# Mutating a nanobody against a plant Impact domain

The target was an Impact N-terminal domain-containing protein from flowering plants (Mesangiospermae), possibly a single domain of it.

Target sequence: MVTASSSTNNAGAFTTIKERVTFEREIKKSRFIAIAGPISDERSAHSFLSEFRDPRATHNCWAYKVGDQYRSNDDGEPSSTAGKPIHSAIVSSGIDRVMVVVIRYFGGIKLGSGGLVRAYGGVAAECLKNAPTCLVKSKVRDYLLGIFVAYSTNFICILRKMFCMLWRIFYFFAFYCAIH

Starting nanobody: EVQLVESGGGVVQPGRSLRLSCAASFFRLYNFYAHWVRQAPGKGLEWIGNIHNDGTTNYNPSLKSLVTISRDDSTNTLYLQMNSLRAEDTAIYYCARSVRFVSDYSDYLSYITSWGKGTLVTVSS

In silico complex, binder last:
Amino acid sequence: MVTASSSTNNAGAFTTIKERVTFEREIKKSRFIAIAGPISDERSAHSFLSEFRDPRATHNCWAYKVGDQYRSNDDGEPSSTAGKPIHSAIVSSGIDRVMVVVIRYFGGIKLGSGGLVRAYGGVAAECLKNAPTCLVKSKVRDYLLGIFVAYSTNFICILRKMFCMLWRIFYFFAFYCAIH
Amino acid sequence: EVQLVESGGGVVQPGRSLRLSCAASFFRLYNFYAHWVRQAPGKGLEWIGNIHNDGTTNYNPSLKSLVTISRDDSTNTLYLQMNSLRAEDTAIYYCARSVRFVSDYSDYLSYITSWGKGTLVTVSS
């Protein structure tokens, strides 16, 4: 009997973004462009950033959330003025498995720390506000459904693999005993 | 500031081909949906087509056989190739960008975030 701690806190449903969305706003001559899109893990988040960042922009700030994992980056803005506000917008939106990059083209007017927090957070929040989303069902239910489909379609394949594995073990053992 | 600058317009004889360019500044064309739109004298705006960040193009069905839209991400430039030009193709041609894709060209205007100033193409003998 395998005793697995499969508590309900490990297999919750979550809402994710269906497709990439973009929102932009000009604030004190600076152009802020938010790009939000689906990711699955840290590697895909870095791929998303690499795909959409603009090296000619003043700042490419970002945040992502994958369940309990999250990261953010201010990309040269003062500490906690960009990445953290973007992350807060993601959390407030209720969207998971999402990356948001906010690209800033500086327009010559400084916003100050409070202005930056409002700019990055606001642009990220607005981008996420109308994003098309979908609900991903509980892993527990999807796991059980997957097991049922596997039994109906792959039961013979599983038996064949088991027989092939047992046959290989038996043949190897017989061969070993014949030599020794 | 965001800029879209069209070029390549001018006077051209019927039956000839013409390639228009649109240079973008202060944003990546790759990150948006780029459009070509034209306005003939005394007429409303006519959507020509768009290109998505993945390179997929969509065209006004009435123009599909006559035009090709392409994008060069290294130069951040949008192109419109027009073939077999006719007098009715005389128009101001605009480059535009949007933040969302729309397949129904009746909706595209609400999503346009920036327009170029346009380039005039005159098709006459």

All structures and outcomes here were computed, and none was tested experimentally. Numbering runs sequentially along each chain, and residues are the binder's unless marked as the target's.

The starting design bound in the model mainly through CDR1. Arg28, Tyr30 and Asn31 gathered around target Glu51 to Asp54, where a helix gave way to a loop, while Asn31 and Phe32 rested on the target's strands. Asn53 in CDR2 hydrogen-bonded to target Arg20. In CDR3, Arg97 formed a salt bridge with target Glu24, and Val99 lay against target Thr22. Each mutant was made from, and compared with, the best design so far, called the baseline.

1. N31F replaced an asparagine that touched target Ile35 and Phe52 and hydrogen-bonded to target Arg20 and the Phe52 backbone. Predicted affinity fell, and the binder could not be placed reliably. Losing the amide's hydrogen bond may have outweighed any added hydrophobic contact in this setting.

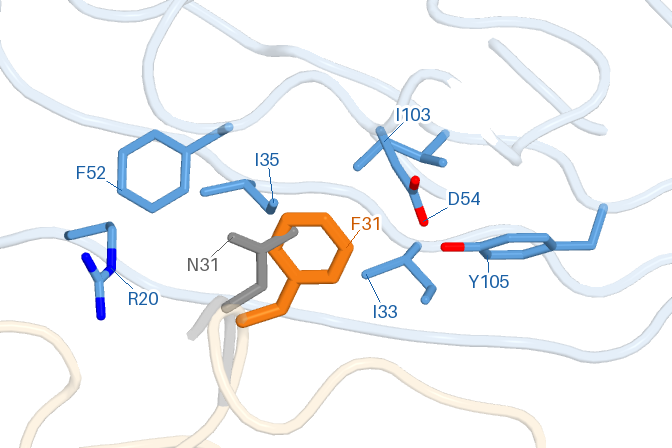
N31F near target Ile35 and Phe52, with the old side chain gray, the new one orange and target residues blue. Each close-up shows one of several predicted models, with close polar atoms joined by dashes; some don't hold up in repeat predictions, and the text doesn't count them.

2. Y30H+F32H+R100F changed Tyr30, on target Glu51 and Phe52; Phe32, on target Thr22, Glu24 and Ile33; and Arg100, which had no steady partner. The mutant was predicted to impair binding greatly, and its pose was uncertain. Smaller, more polar histidines may have covered these surfaces poorly.

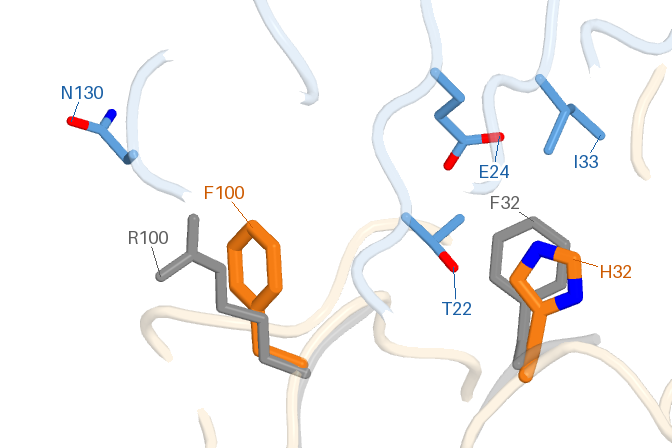
R100F and F32H laid onto the baseline pose, near target Thr22, Ile33 and Asn130.

3. F26G removed a ring that only grazed target Tyr105. Predicted affinity fell sharply, leaving no dependable pose. So slight a contact did not explain the loss; glycine may have loosened CDR1.

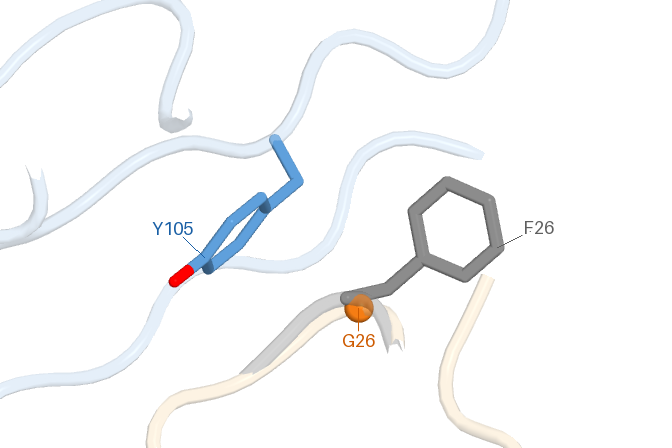
F26G laid onto the baseline pose, beside target Tyr105.

4. F26G+Y30K+N53G removed the same ring, along with the side chains that hydrogen-bonded to target Glu51 and Arg20. A large fall in predicted affinity followed, with placement unresolved. F26G alone could have accounted for it.

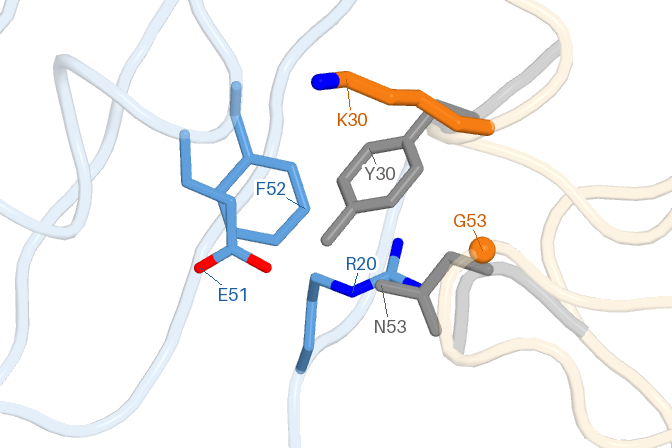
Y30K and N53G laid onto the baseline pose, near target Arg20, Glu51 and Phe52.

5. R28K+Y30N+N31F altered Arg28, which bonded to the backbone of target Glu51 and Arg53, and both residues resting on target Phe52. Predicted affinity fell steeply. No clear interface emerged, perhaps because so much contact with the helix end changed at once.

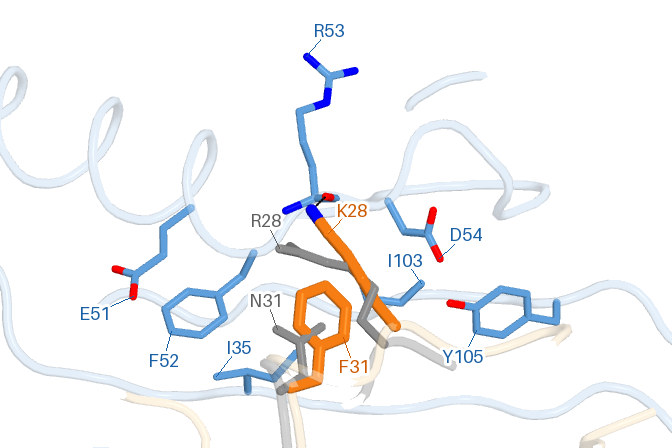
N31F and R28K near target Glu51, Phe52, Arg53 and Asp54.

6. N31F+H52N+F101S combined the replacement of Asn31, on target Ile35 and Phe52, with mutations at two positions lacking steady contacts. It was predicted to improve binding greatly and became the baseline. In a shifted pose, Phe31 nestled among target Ile33, Ile35, Phe52 and Ile103, its backbone bonding to target Arg20 and Thr22. Asn52 and Tyr33 engaged target Arg20, the Ser101 backbone bonded to target Glu19, and Arg28 traded its hydrogen bonds for a salt bridge with target Asp54. Since N31F alone had lost ground, one or both accompanying mutations probably helped the ring settle into this hydrophobic patch.

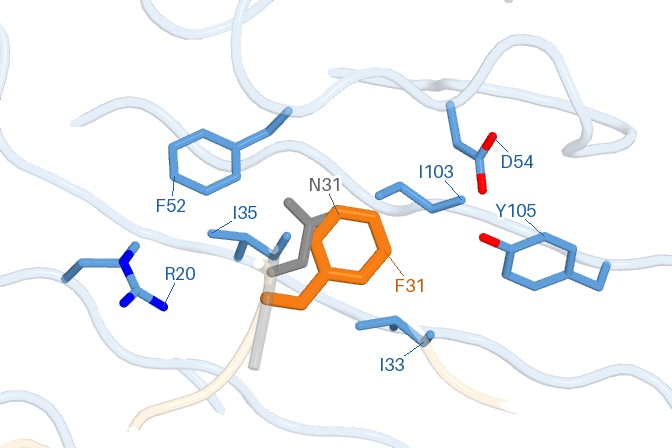
N31F among target Ile33, Ile35, Phe52 and Ile103.

7. F26G+Y30L+N52R changed Phe26, whose backbone now bonded to target Arg31, and the hydrogen-bond partners of target Glu51 and Arg20. Predicted affinity fell heavily, and the pose was unreliable. Besides the likely cost of glycine, Arg52 may have repelled target Arg20.

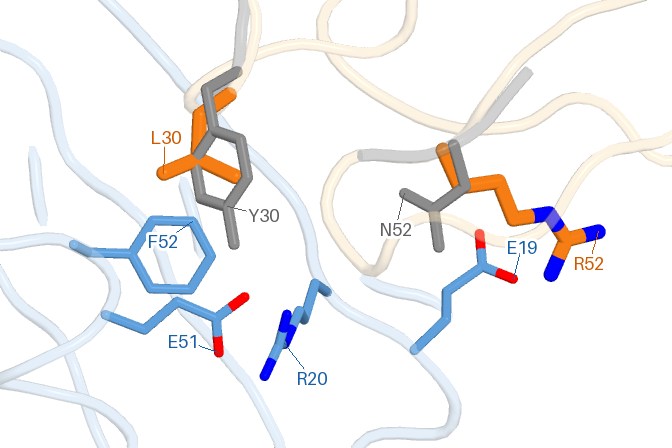
Y30L and N52R near target Arg20, Glu51 and Phe52.

8. Y33H+N52T+R97S replaced two residues holding target Arg20 and the arginine paired with target Glu24. The set was predicted to impair binding severely, with no settled placement. Serine could not keep the salt bridge, one plausible cause.

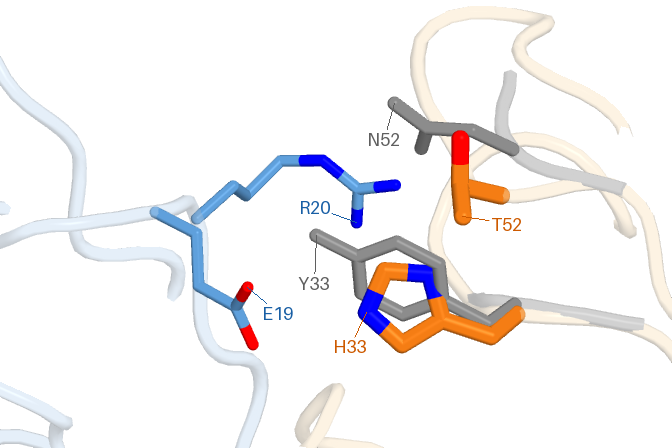
Y33H and N52T laid onto the baseline pose, near target Glu19 and Arg20.

9. Y30M+Y33Q+R97N exchanged the tyrosines on target Phe52 and Arg20, plus the partner of target Glu24. Predicted affinity fell far below the baseline. The new contacts were uncertain, but losing aromatic surface and a charge pair may both have mattered.

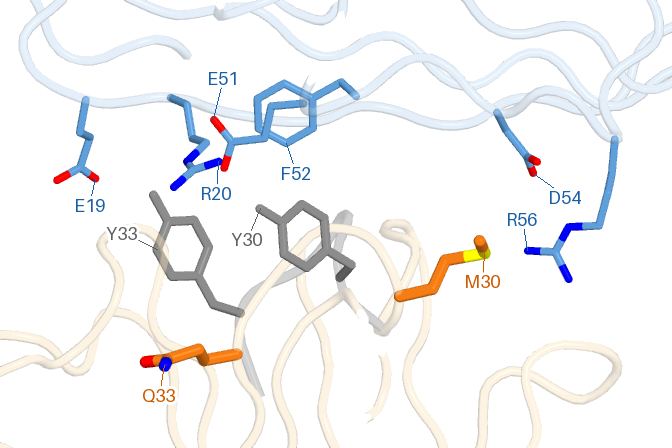
Y30M and Y33Q near target Arg20, Glu51 and Phe52.

10. R28K+F31N+R97Y changed the arginines paired with target Asp54 and Glu24, and the ring in the hydrophobic patch. The fall in predicted affinity was large, and no trustworthy pose remained. A polar asparagine probably suited the isoleucines less well in this baseline, though its effect was not isolated.

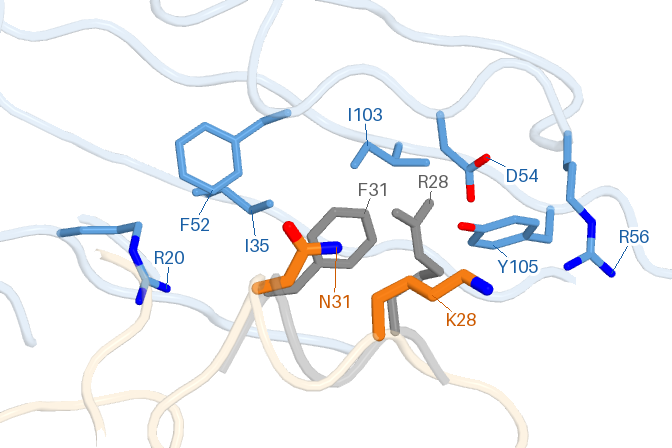
F31N and R28K laid onto the baseline pose, near target Ile35, Phe52 and Asp54.

11. V99Y replaced a valine that touched target Thr22 and shared a backbone-to-backbone hydrogen bond with it. Predicted affinity rose, and the mutation was kept. Tyr99 preserved those contacts and extended over target Phe23 and Glu24. That wider coverage may have helped, although contacts also changed elsewhere: Asn53 gained a bond to target Glu51, while Arg100 and Ser101 lost theirs to target Glu19.

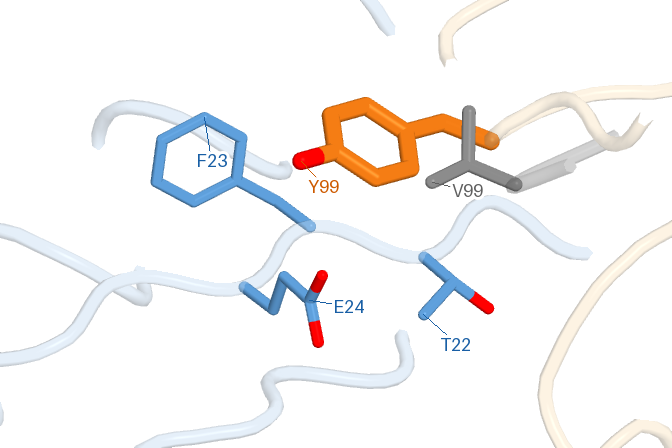
V99Y beside target Thr22, Phe23 and Glu24.

12. Y30H+F32E+N53R altered two residues on target Glu51 and Phe52, and the ring on target Thr22 and Glu24. Together they were predicted to impair binding badly, leaving the pose in doubt. Like charges may have clashed: Glu32 with target Glu24, and Arg53 with target Arg20.

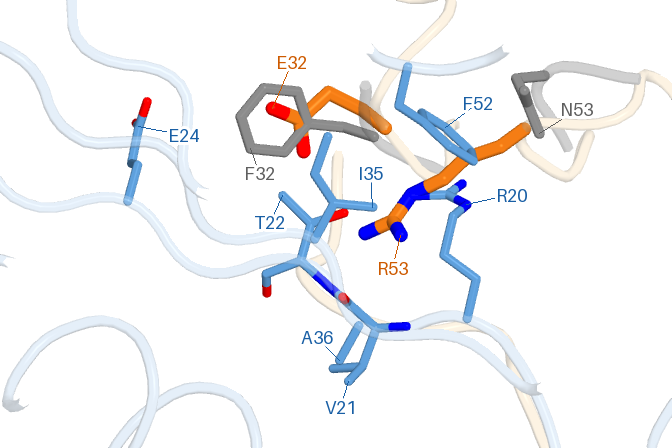
N53R and F32E laid onto the baseline pose, near target Arg20, Glu24 and Phe52.

13. F31M+N50L+Y99G changed the ring in the hydrophobic patch, an asparagine without steady contacts, and the tyrosine along target Thr22 to Glu24. Predicted affinity rose, making this the baseline. Met31 kept the target isoleucines and touched target Asp54 in place of Phe52. Gly99 retained the backbone bond, Leu50 found no steady partner, and Phe32 regained target Ile33. Tyr30 moved its hydrogen bond to the backbone of target Arg53, and Arg28 lost its salt bridge. Flexible methionine may have fitted the patch better, but no mutation could be credited alone.

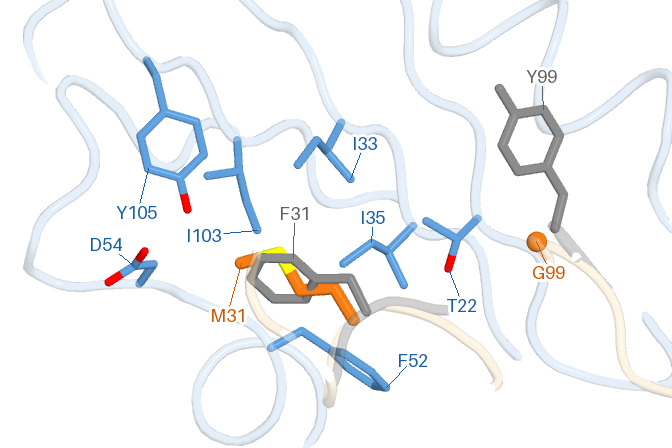
F31M and Y99G near target Thr22, Ile33, Ile35 and Ile103.

14. F26Y+Y30R+F32L changed the aromatic residues contacting target Arg31, Phe52 and Arg53, and Thr22 and Ile33. Predicted affinity fell sharply as the pose shifted. Tyr26 kept its backbone bond, but Arg30 left target Phe52 for the backbone of target Glu51, and both Leu32 and Met31 lost target Ile33. Poorer hydrophobic contact was the likely cause.

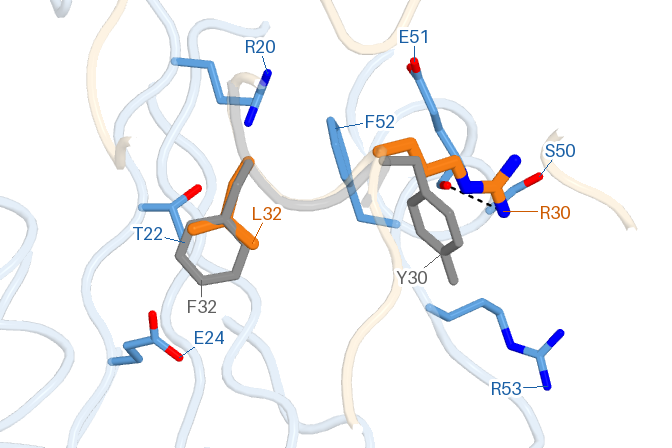
Y30R and F32L near target Thr22, Glu51 and Phe52.

15. R97L+G99A+R100L altered the partners of target Glu24 and Thr22, plus Arg100, which now lay against target Val21 and Pro132 and bonded to the backbone of target Asn130. This mutant was predicted to impair binding strongly and had no reliable placement. Leucines could not reproduce the arginines' polar bonds, which probably contributed.

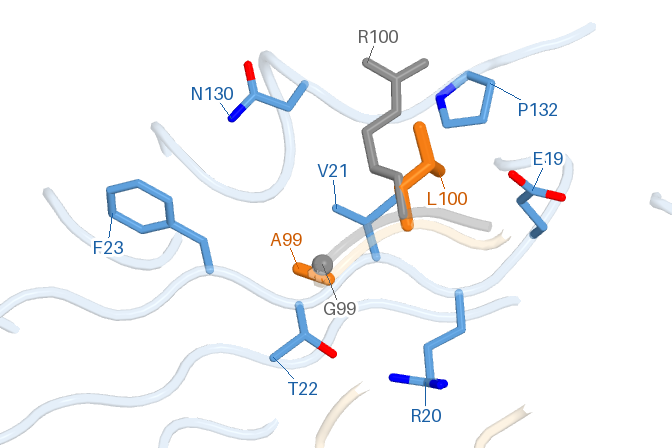
R100L and G99A laid onto the baseline pose, near target Val21, Thr22, Asn130 and Pro132.

16. F26W+Y30V+F32Q replaced Phe26 by target Arg31, Tyr30 on target Phe52, and Phe32 on target Thr22 and Ile33. Predicted affinity fell a long way. Trp26 kept the backbone bond and Gln32 bonded to target Thr22, but Val30 hardly reached the target, and positions 31 and 32 lost target Ile33. New hydrogen bonds apparently could not make up for the lost packing.

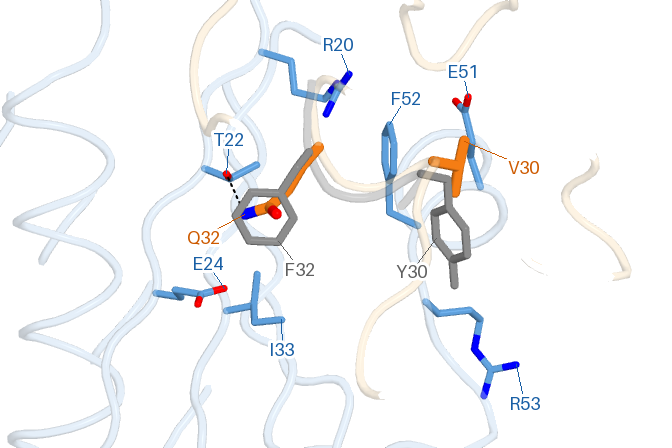
F32Q and Y30V near target Thr22, Ile33 and Phe52.

17. R28I+G99K+S101L changed an arginine close to target Arg56, the glycine bonded to target Thr22, and a serine brushing target Glu19. The result was a large fall in predicted affinity, with an uncertain pose. The earlier contacts offered no clear explanation.

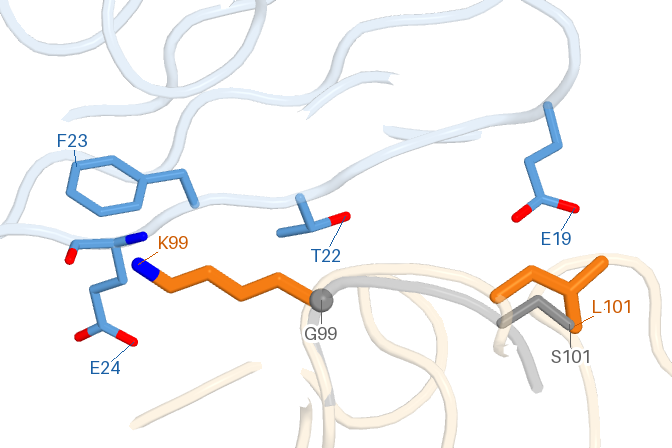
G99K and S101L laid onto the baseline pose, near target Glu19, Thr22 and Glu24.

The best design was mutant 13, carrying N31M+N50L+H52N+V99G+F101S relative to the start. Its interface was modelled confidently, and its predicted affinity was far higher than the starting design's.

Final sequence: EVQLVESGGGVVQPGRSLRLSCAASFFRLYMFYAHWVRQAPGKGLEWIGLINNDGTTNYNPSLKSLVTISRDDSTNTLYLQMNSLRAEDTAIYYCARSGRSVSDYSDYLSYITSWGKGTLVTVSS

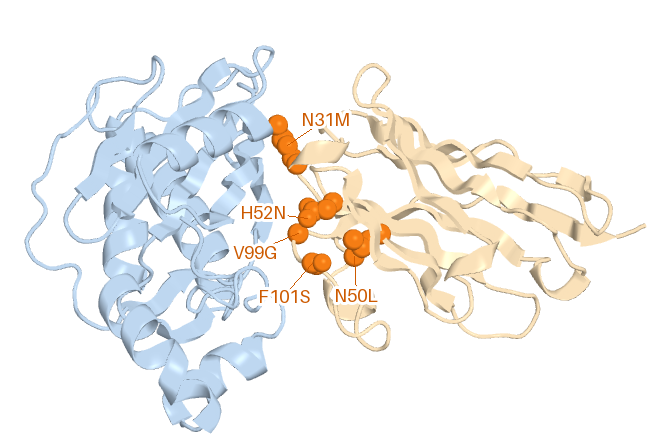
The final complex, with the target pale blue, the binder pale orange and side chains differing from the start as orange spheres.

Against this target, the predictions favored a hydrophobic center in CDR1: methionine or phenylalanine at 31 against target Ile33, Ile35 and Ile103, flanked by Tyr30 on target Phe52 and Phe32 on target Thr22 and Ile33. Hydrophobic residues at 31 succeeded only in designs that also had Asn52 and Ser101. Around that center, the predictions favored Tyr33 and Asn52 at target Arg20, Arg97 opposite target Glu24, and Arg100 by target Asn130. Position 99 bonded to target Thr22 through its backbone and accepted valine, tyrosine or glycine.

The predictions most clearly disfavored glycine at 26. They also argued against replacing the rings at 30, 32 and 33, removing the charge at 97, or placing arginine beside target Arg20, though these lessons came from combined mutations and were less certain for any single position.